Biochemist: A lone arginine stands out among the prolines of this site, formed by loops of a DUF3088 domain-containing protein from the PVC group.

The target sequence is: MAARDQLFLLPPLFPDPRAGLGPYHCPECLQVEGLLAAFPFLRDRVEVRYVDFPRPRADVVALIGTENQSCPVLVFAGEPPAGFAAAGRAPSGRSFASGYAAIAAAFAAAHGTSLPHP

The starting 91-residue minibinder is: HRYGLSLDDFREFLHRLLDILLDDDPDQFEDFRPRLESERQIRRAYRFLDRNGTVMGLLDGLVSYFAPMVSPEDQRRLERLLDEFRRRAEQ

Computed backbone of the complex, before any changes:
């Protein structure tokens, strides 16, 4: 019974009234969904959480503060994995990986998945 | 298929949503009028949403977007509007 890293994503069909009715998706969130599809065991290793598009994204803010609420974001349960150097650090002391590239690198270091092609 | 919300329901929701917003603060919300009243955008969005069964999801998303921008009384109006259309969708 160990706490899992939490992966926050936007759902793939949201409105943004300043841009239009859409519906829209977040491209980087879909890239992370692609990793989950390619490596289905990741769903046993991380807790996937969907948050609504508008800010504030309360569940993210509660963990890593208003300055770090962009999605996708992976919030580590503890310290970042060994070999992953790009973690952000929130005022709360929590570490996180923000954006597809950082998340993919964190997954590679923690779970042995593939790296993004340079 | 007649389950869920019709295009007319979708349009009605958007127009009533805009009315609530403009009653709350016309200066803040007038810029959203073209987005919520454009027949072209309404029909385009509805076609994708209806095909995917996600019309109610978009309406919920719109209420979530606007709720923090309006008074507590008007937040309740938005929630009642959403609940009304949720009930229609379940019929």
């Amino acid at each position: 019974m160990a706490a899992r890293d939490q992966l926050f994503l936007l759902p793939p069909l949201f409105p943004d009234p300043r841009a239009g009715l859409g519906p829209y998706h977040c491209p980087e969130c879909l890239q992370v969904e692609g990793l989950l599809a390619a490596f289905p065991f990741l769903r046993d290793r991380v807790e996937v959480r969907y948050v609504d598009f508008p800010r504030p994204r309360a569940d993210v803010v509660a963990l890593i503060g208003t300055e770090n609420q962009s999605c996708p974001v992976l919030v580590f349960a503890g310290e970042p994995p060994a070999g992953f150097a790009a973690a952000g650090r929130a005022p709360s002391g929590r570490s996180f990986a923000s954006g597809y590239a950082a998340i993919a690198a964190a997954f590679a270091a923690a779970h042995g998945t593939s790296l993004p092609h340079p | 298929h007649r389950y869920g919300l019709s295009l007319d329901d979708f349009r009605e929701f958007l127009h009533r949503l805009l009315d609530i917003l403009l009653d709350d603060d016309p200066d803040q919300f007038e810029d959203f009028r073209p987005r919520l009243e454009s027949e072209r955008q309404i029909r385009r969005a509805y076609r994708f949403l209806d095909r995917n069964g996600t019309v109610m999801g978009l309406l919920d998303g719109l209420v979530s977007y606007f709720a923090p921008m309006v008074s507590p009384e008007d937040q309740r109006r938005l929630e009642r509007l959403l609940d009304e259309f949720r009930r229609r969708a379940e019929q």

Structural biologist: Every structure and binding effect here is predicted; nothing is measured. Each trial changes the parent, meaning the best binder so far.

Biochemist: What is your verdict on phenylalanine 32 to methionine together with leucine 58 to aspartate?

Structural biologist: Unfavourable; predicted binding goes down. In the parent, Phe32 on helix 2 rests against target Pro17 and Arg18, and Leu58 on helix 4 against target Pro15 and Pro23. The variant cannot be placed reliably. Burying a charge against prolines may be costly, but either change could be responsible.

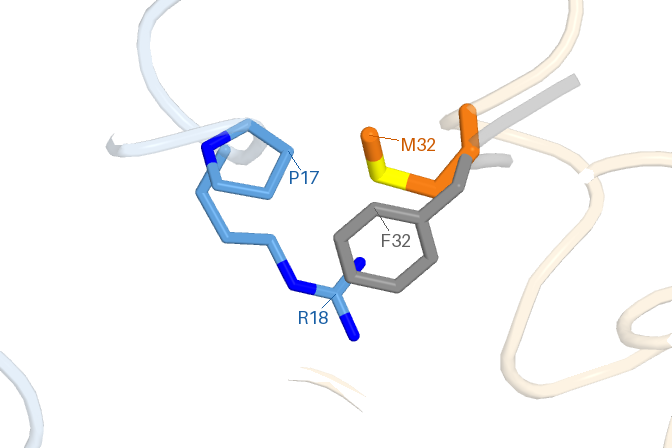
Phenylalanine 32 to methionine near target Pro17 and Arg18, with the old side chain gray, the new orange and target residues blue. Here and below, any dashes link polar atoms that lie close in one sampled model; the description keeps to bonds found in a majority of the models.

Biochemist: Does arginine 35 to tryptophan make a stronger or weaker binder?

Structural biologist: Weaker, by prediction. From helix 2, Arg35 hydrogen-bonds to the backbone of target Pro17, Arg18 and Ala19. With tryptophan, no dependable arrangement emerges; a rigid ring probably cannot reproduce those bonds.

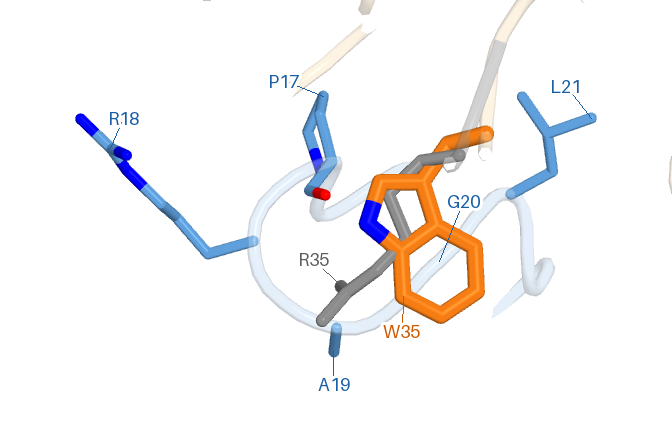
Arginine 35 to tryptophan, beside target Pro17 through Leu21.

Biochemist: Would arginine 35 to phenylalanine, with tyrosine 65 to isoleucine, loosen the hold?

Structural biologist: Yes, the modelled hold loosens. Phenylalanine's side chain cannot donate hydrogen bonds, and helix 4 loses Tyr65, which lies against target Pro17 and Pro54 and hydrogen-bonds to Arg18. The new geometry is uncertain, and the two effects cannot be separated.

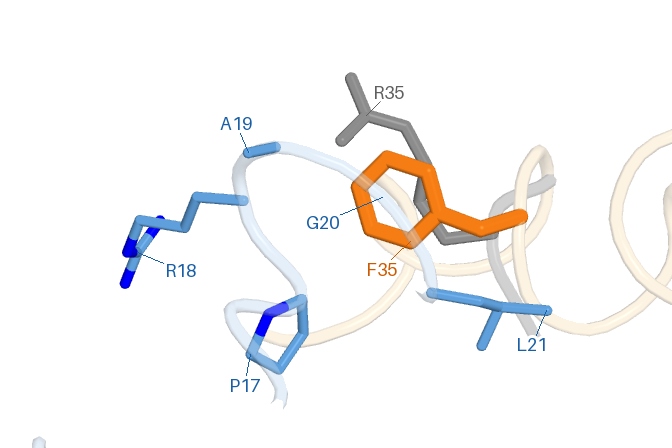
Arginine 35 to phenylalanine, beside target Pro17 through Leu21.

Biochemist: How do you judge tyrosine 65 to glutamate alone?

Structural biologist: Unfavourably; computed binding falls. Glutamate might in principle pair with target Arg18, but no convincing complex appears. I infer that charge cannot replace a ring covering the target's prolines.

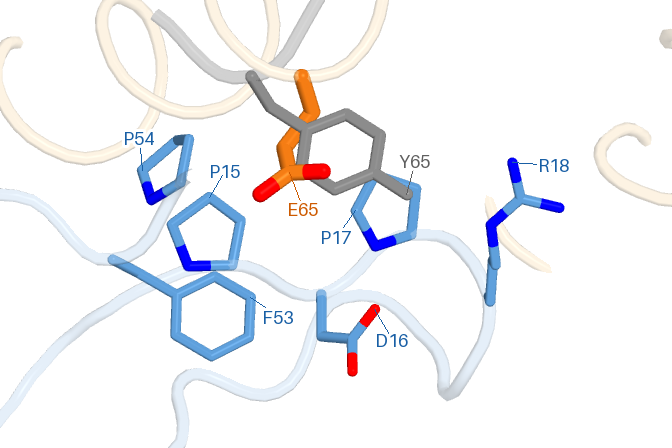
Tyrosine 65 to glutamate, near target Pro17, Arg18 and Pro54.

Biochemist: Is serine 64 to methionine stronger or weaker than the parent?

Structural biologist: Neither; it is predicted about on par. Ser64 on helix 4 only grazes target Asp52 and Pro54. Methionine settles against that aspartate without evident benefit, so the starting design remains the parent.

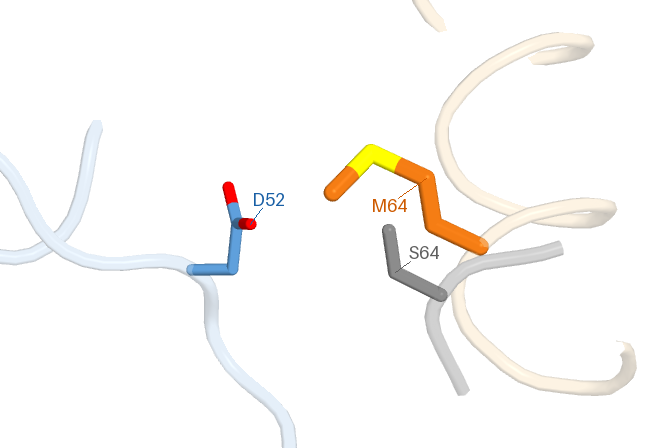
Serine 64 to methionine, beside target Asp52.

Biochemist: Would you expect leucine 58 to tyrosine to loosen the hold?

Structural biologist: No, the predicted hold tightens. Tyrosine keeps leucine's contacts with target Pro15 and Pro23, adds Phe14, and hydrogen-bonds to the backbone of Leu21. A ring tipped with a hydroxyl seems to suit this mix of nonpolar surface and exposed backbone. Binder Gln41 also engages target Leu21 as binder Leu14 lets go, and binder Asn52 meets target Leu13. This becomes the parent.

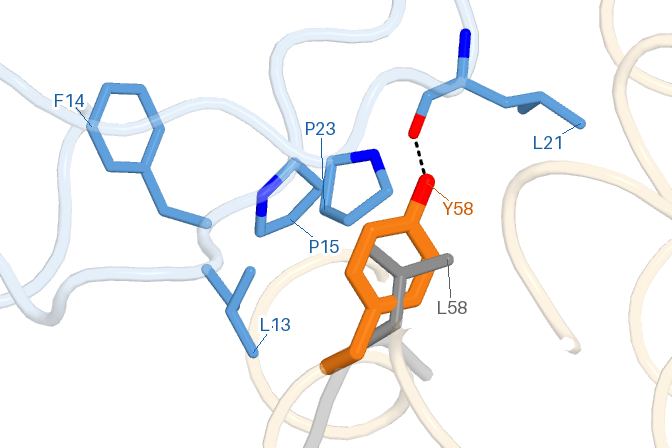
Leucine 58 to tyrosine, among target Phe14, Pro15, Leu21 and Pro23.

Biochemist: Your verdict on aspartate 31 to glutamate?

Structural biologist: Neutral; computed binding is flat. Neither side chain at this helix 2 position touches the target consistently. Binder Ile42 picks up target Leu21, but the parent stays.

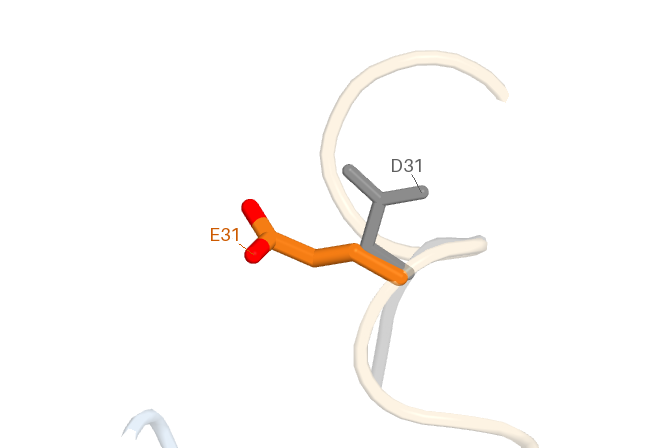
Aspartate 31 to glutamate, with no target residue near enough to draw.

Biochemist: Is aspartate 60 to arginine stronger or weaker?

Structural biologist: Stronger, in the prediction. Asp60 on helix 4 has no lasting target partner, whereas arginine forms a salt bridge with target Asp52. Its length and reversed charge plausibly explain the gain, and the change is kept.

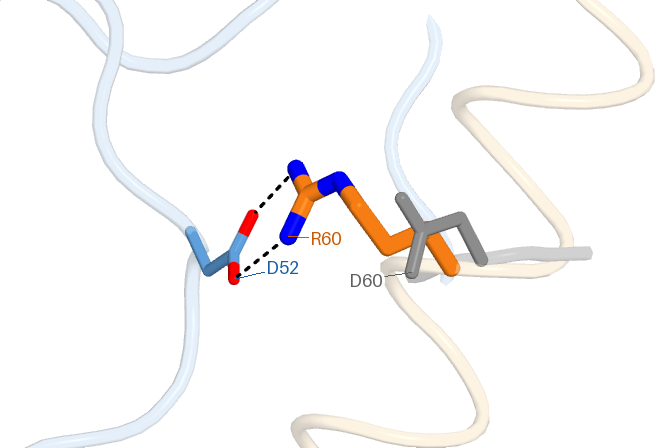
Aspartate 60 to arginine, beside target Asp52.

Biochemist: Would glycine 61 to arginine loosen the hold?

Structural biologist: No, the modelled hold is essentially unchanged. Gly61 on helix 4 skims target Pro15; arginine leans on target Pro11 and Pro15 and makes a salt bridge to Asp52. However, binder Ser64 loses target Asp52, and binder Leu49 loses target Leu13. Gains and losses may cancel, and glycine stays.

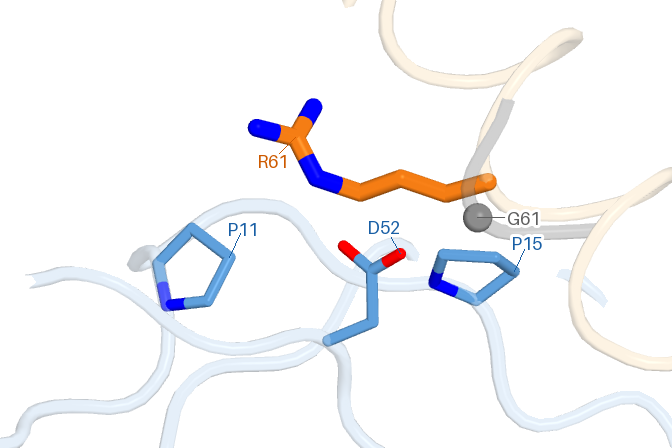
Glycine 61 to arginine, near target Pro11, Pro15 and Asp52.

Biochemist: How do you rate leucine 62 to methionine?

Structural biologist: Neutral; predicted binding is level. Both side chains reach from helix 4 to target Pro15 and Pro17, apparently doing the same hydrophobic job. Leucine stays.

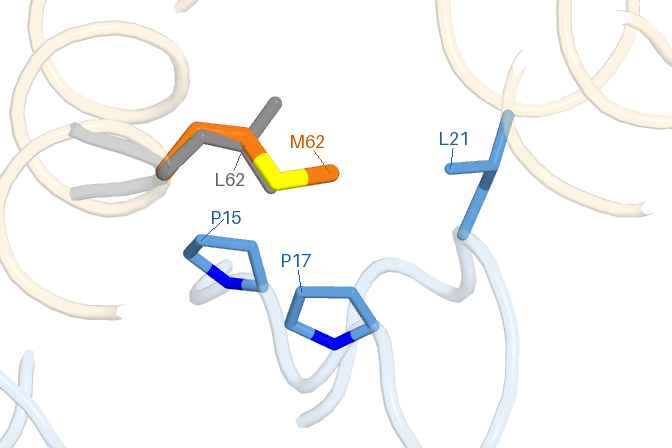
Leucine 62 to methionine, near target Pro15, Pro17 and Leu21.

Biochemist: Is leucine 49 to alanine stronger or weaker than the parent?

Structural biologist: Weaker, as modelled. Leu49 on helix 3 nestles against target Leu13 and Pro23, while alanine makes no consistent contact, presumably being too short. Contacts gained elsewhere, with target Ala19 and Pro54, apparently do not compensate.

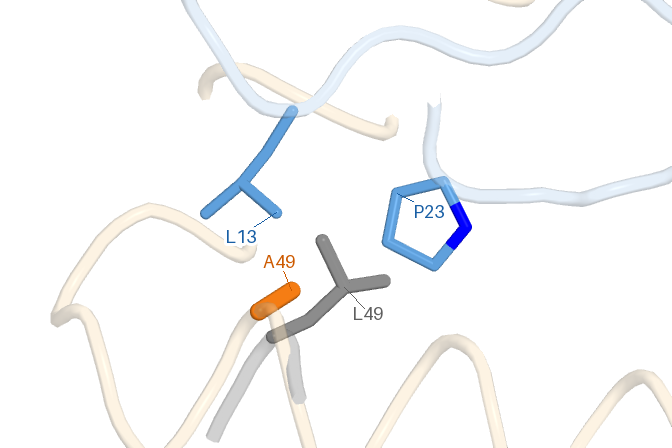
Leucine 49 to alanine, near target Leu13 and Pro23.

Biochemist: Does arginine 35 to lysine loosen the hold?

Structural biologist: No, the expected hold is much the same. In this parent, Arg35 hydrogen-bonds to the backbone of target Pro17 and Arg18 and touches Gly20. Lysine drops the bond to target Pro17, keeps the rest and lies along Arg18. A flexible, positive donor seems sufficient where aromatic rings are not. The parent keeps arginine.

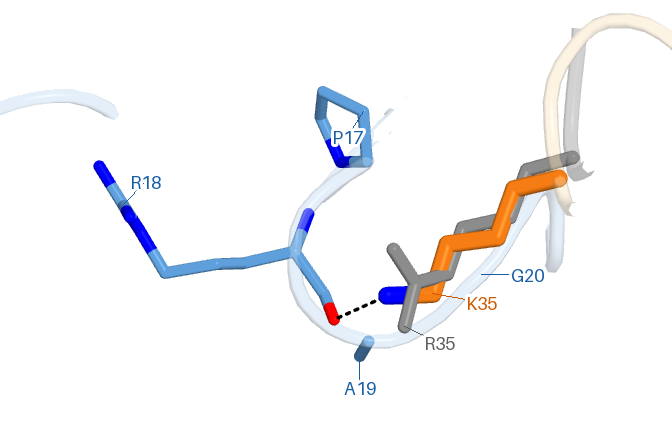
Arginine 35 to lysine, beside target Pro17 through Gly20.

Biochemist: What verdict would you give serine 64 to valine?

Structural biologist: Favourable; predicted binding goes up. Serine by now hydrogen-bonds to target Asp52. Valine gives up that bond but fits against both target Asp52 and Pro54, whereas methionine, in an earlier parent, reaches only the aspartate. A compact, branched shape may fit better. Valine is carried forward, although binder Leu49 slips off target Leu13.

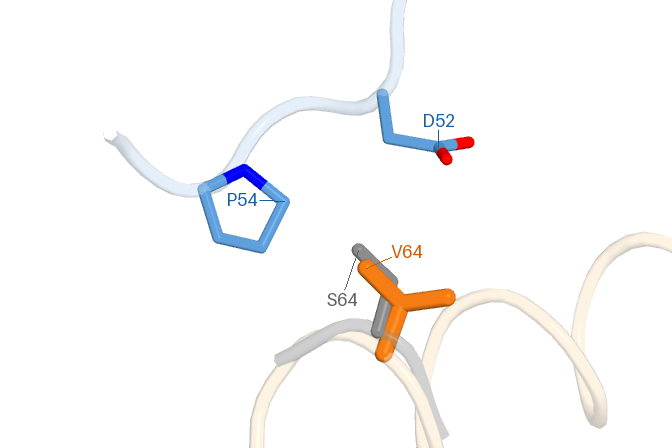
Serine 64 to valine, near target Asp52 and Pro54.

Biochemist: Is aspartate 31 to glutamate, combined with phenylalanine 48 to isoleucine, stronger or weaker?

Structural biologist: Stronger, by prediction. Glu31 now forms a salt bridge with target Arg18 that aspartate lacks. On helix 3, Phe48 touches only target Pro23, while isoleucine adds target Leu13, which binder Leu49 also regains. Glutamate alone is neutral in an earlier parent, but isoleucine is never tried alone, so neither gets sole credit. Both join the parent.

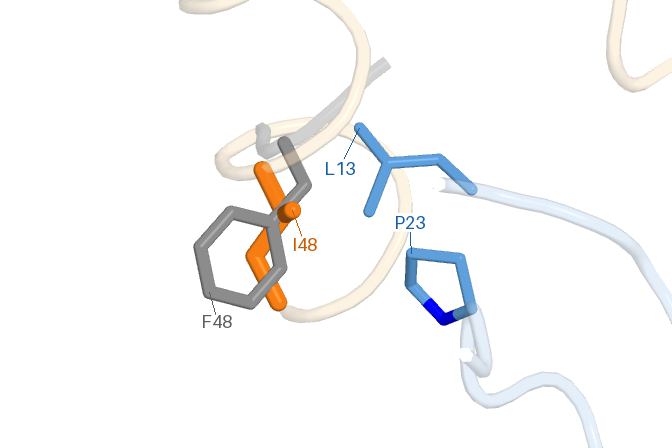
Phenylalanine 48 to isoleucine, near target Leu13 and Pro23.

Biochemist: Would valine 64 to alanine loosen the hold?

Structural biologist: No, the computed hold is about the same. Alanine keeps target Asp52 and loses Pro54, while binder Tyr65 gains target Phe53. So touching that proline may not fully explain valine's advantage over serine; being small and nonpolar could matter more. Valine stays.

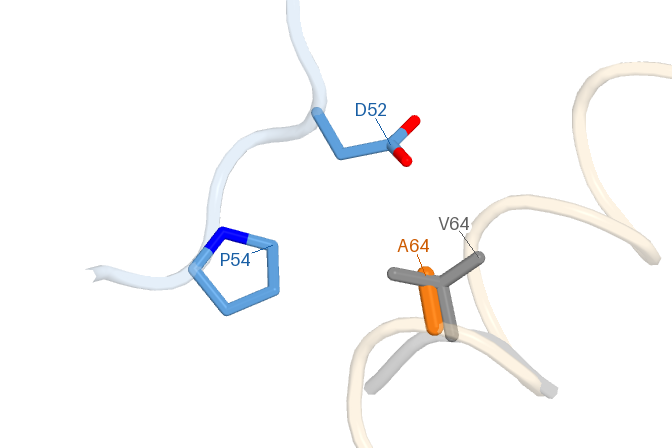
Valine 64 to alanine, near target Asp52 and Pro54.

Biochemist: And your verdict on leucine 49 to phenylalanine?

Structural biologist: Unfavourable; modelled binding drops. Both residues touch target Leu13 and Pro23, so the contacts do not explain it. Since alanine also fares worse, I suspect this position needs leucine's size and shape.

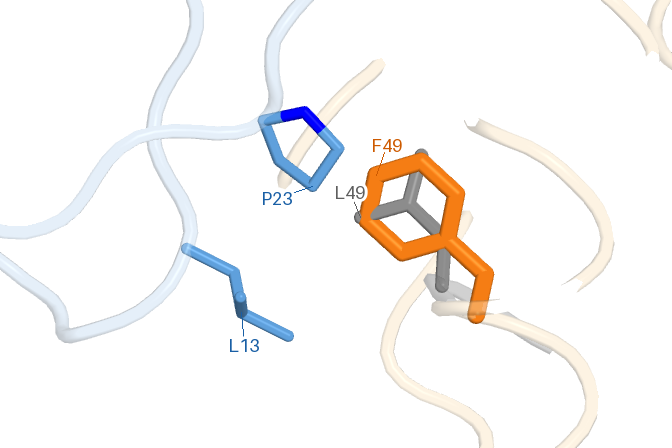
Leucine 49 to phenylalanine, near target Leu13 and Pro23.

Biochemist: Is glycine 61 to aspartate stronger or weaker?

Structural biologist: Neither; the prediction is about level. Aspartate meets target Pro15 more fully but brings a like charge near Asp52. Binder Thr54 and Tyr65 gain contacts, while Ile48, Leu49 and Val64 lose some. These shifts may balance, and glycine stays.

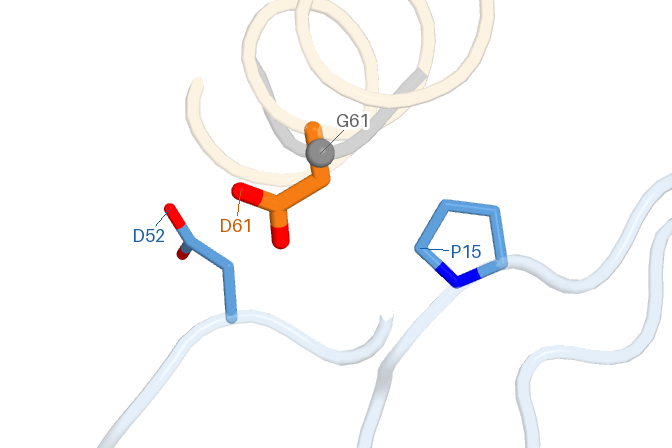
Glycine 61 to aspartate, near target Pro15 and Asp52.

Biochemist: Which design ranks best overall?

Structural biologist: The one carrying Glu31, Ile48, Tyr58, Arg60 and Val64, which is predicted to bind far better than the start, with a confidently modelled interface.

Its sequence is: HRYGLSLDDFREFLHRLLDILLDDDPDQFEEFRPRLESERQIRRAYRILDRNGTVMGYLRGLVVYFAPMVSPEDQRRLERLLDEFRRRAEQ

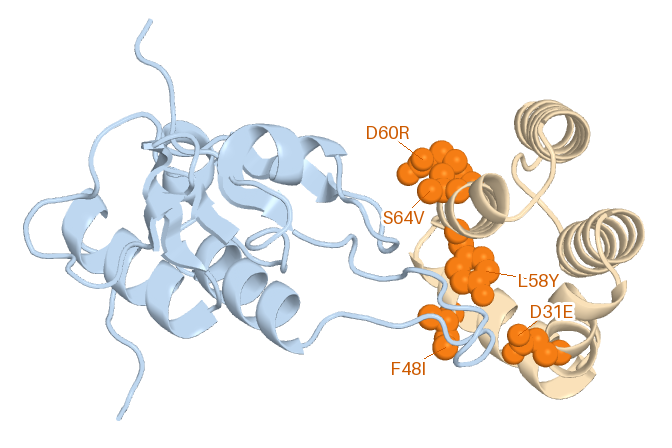
The whole final complex, with the target pale blue, the binder pale orange and side chains that differ from the start as orange spheres.

Biochemist: What does this target want from a binder?

Structural biologist: The predictions favour nonpolar cover for its prolines, combined with hydrogen bonds to its loop backbone. Binder Tyr58 supplies both. Binder Phe32, Leu62, Tyr65 and Phe66 surround target Pro17, with methionine tolerated at 62, and the binder's medium-sized aliphatic Ile48 and Leu49 cover target Leu13 and Pro23. Binder position 35 suits arginine or lysine for bonding to the backbone, which binder Gln41 and Arg44 also engage. Position 64 suits something small and nonpolar.

They also favour complementary charges: binder Arg60 against target Asp52 and, less certainly, binder Glu31 against target Arg18. An added salt bridge is no guarantee, since neither charge at binder position 61 improves predicted binding. On the binder, they argue against aromatic rings at 35, glutamate at 65, alanine or phenylalanine at 49, and possibly aspartate at 58, which appears only in a paired change.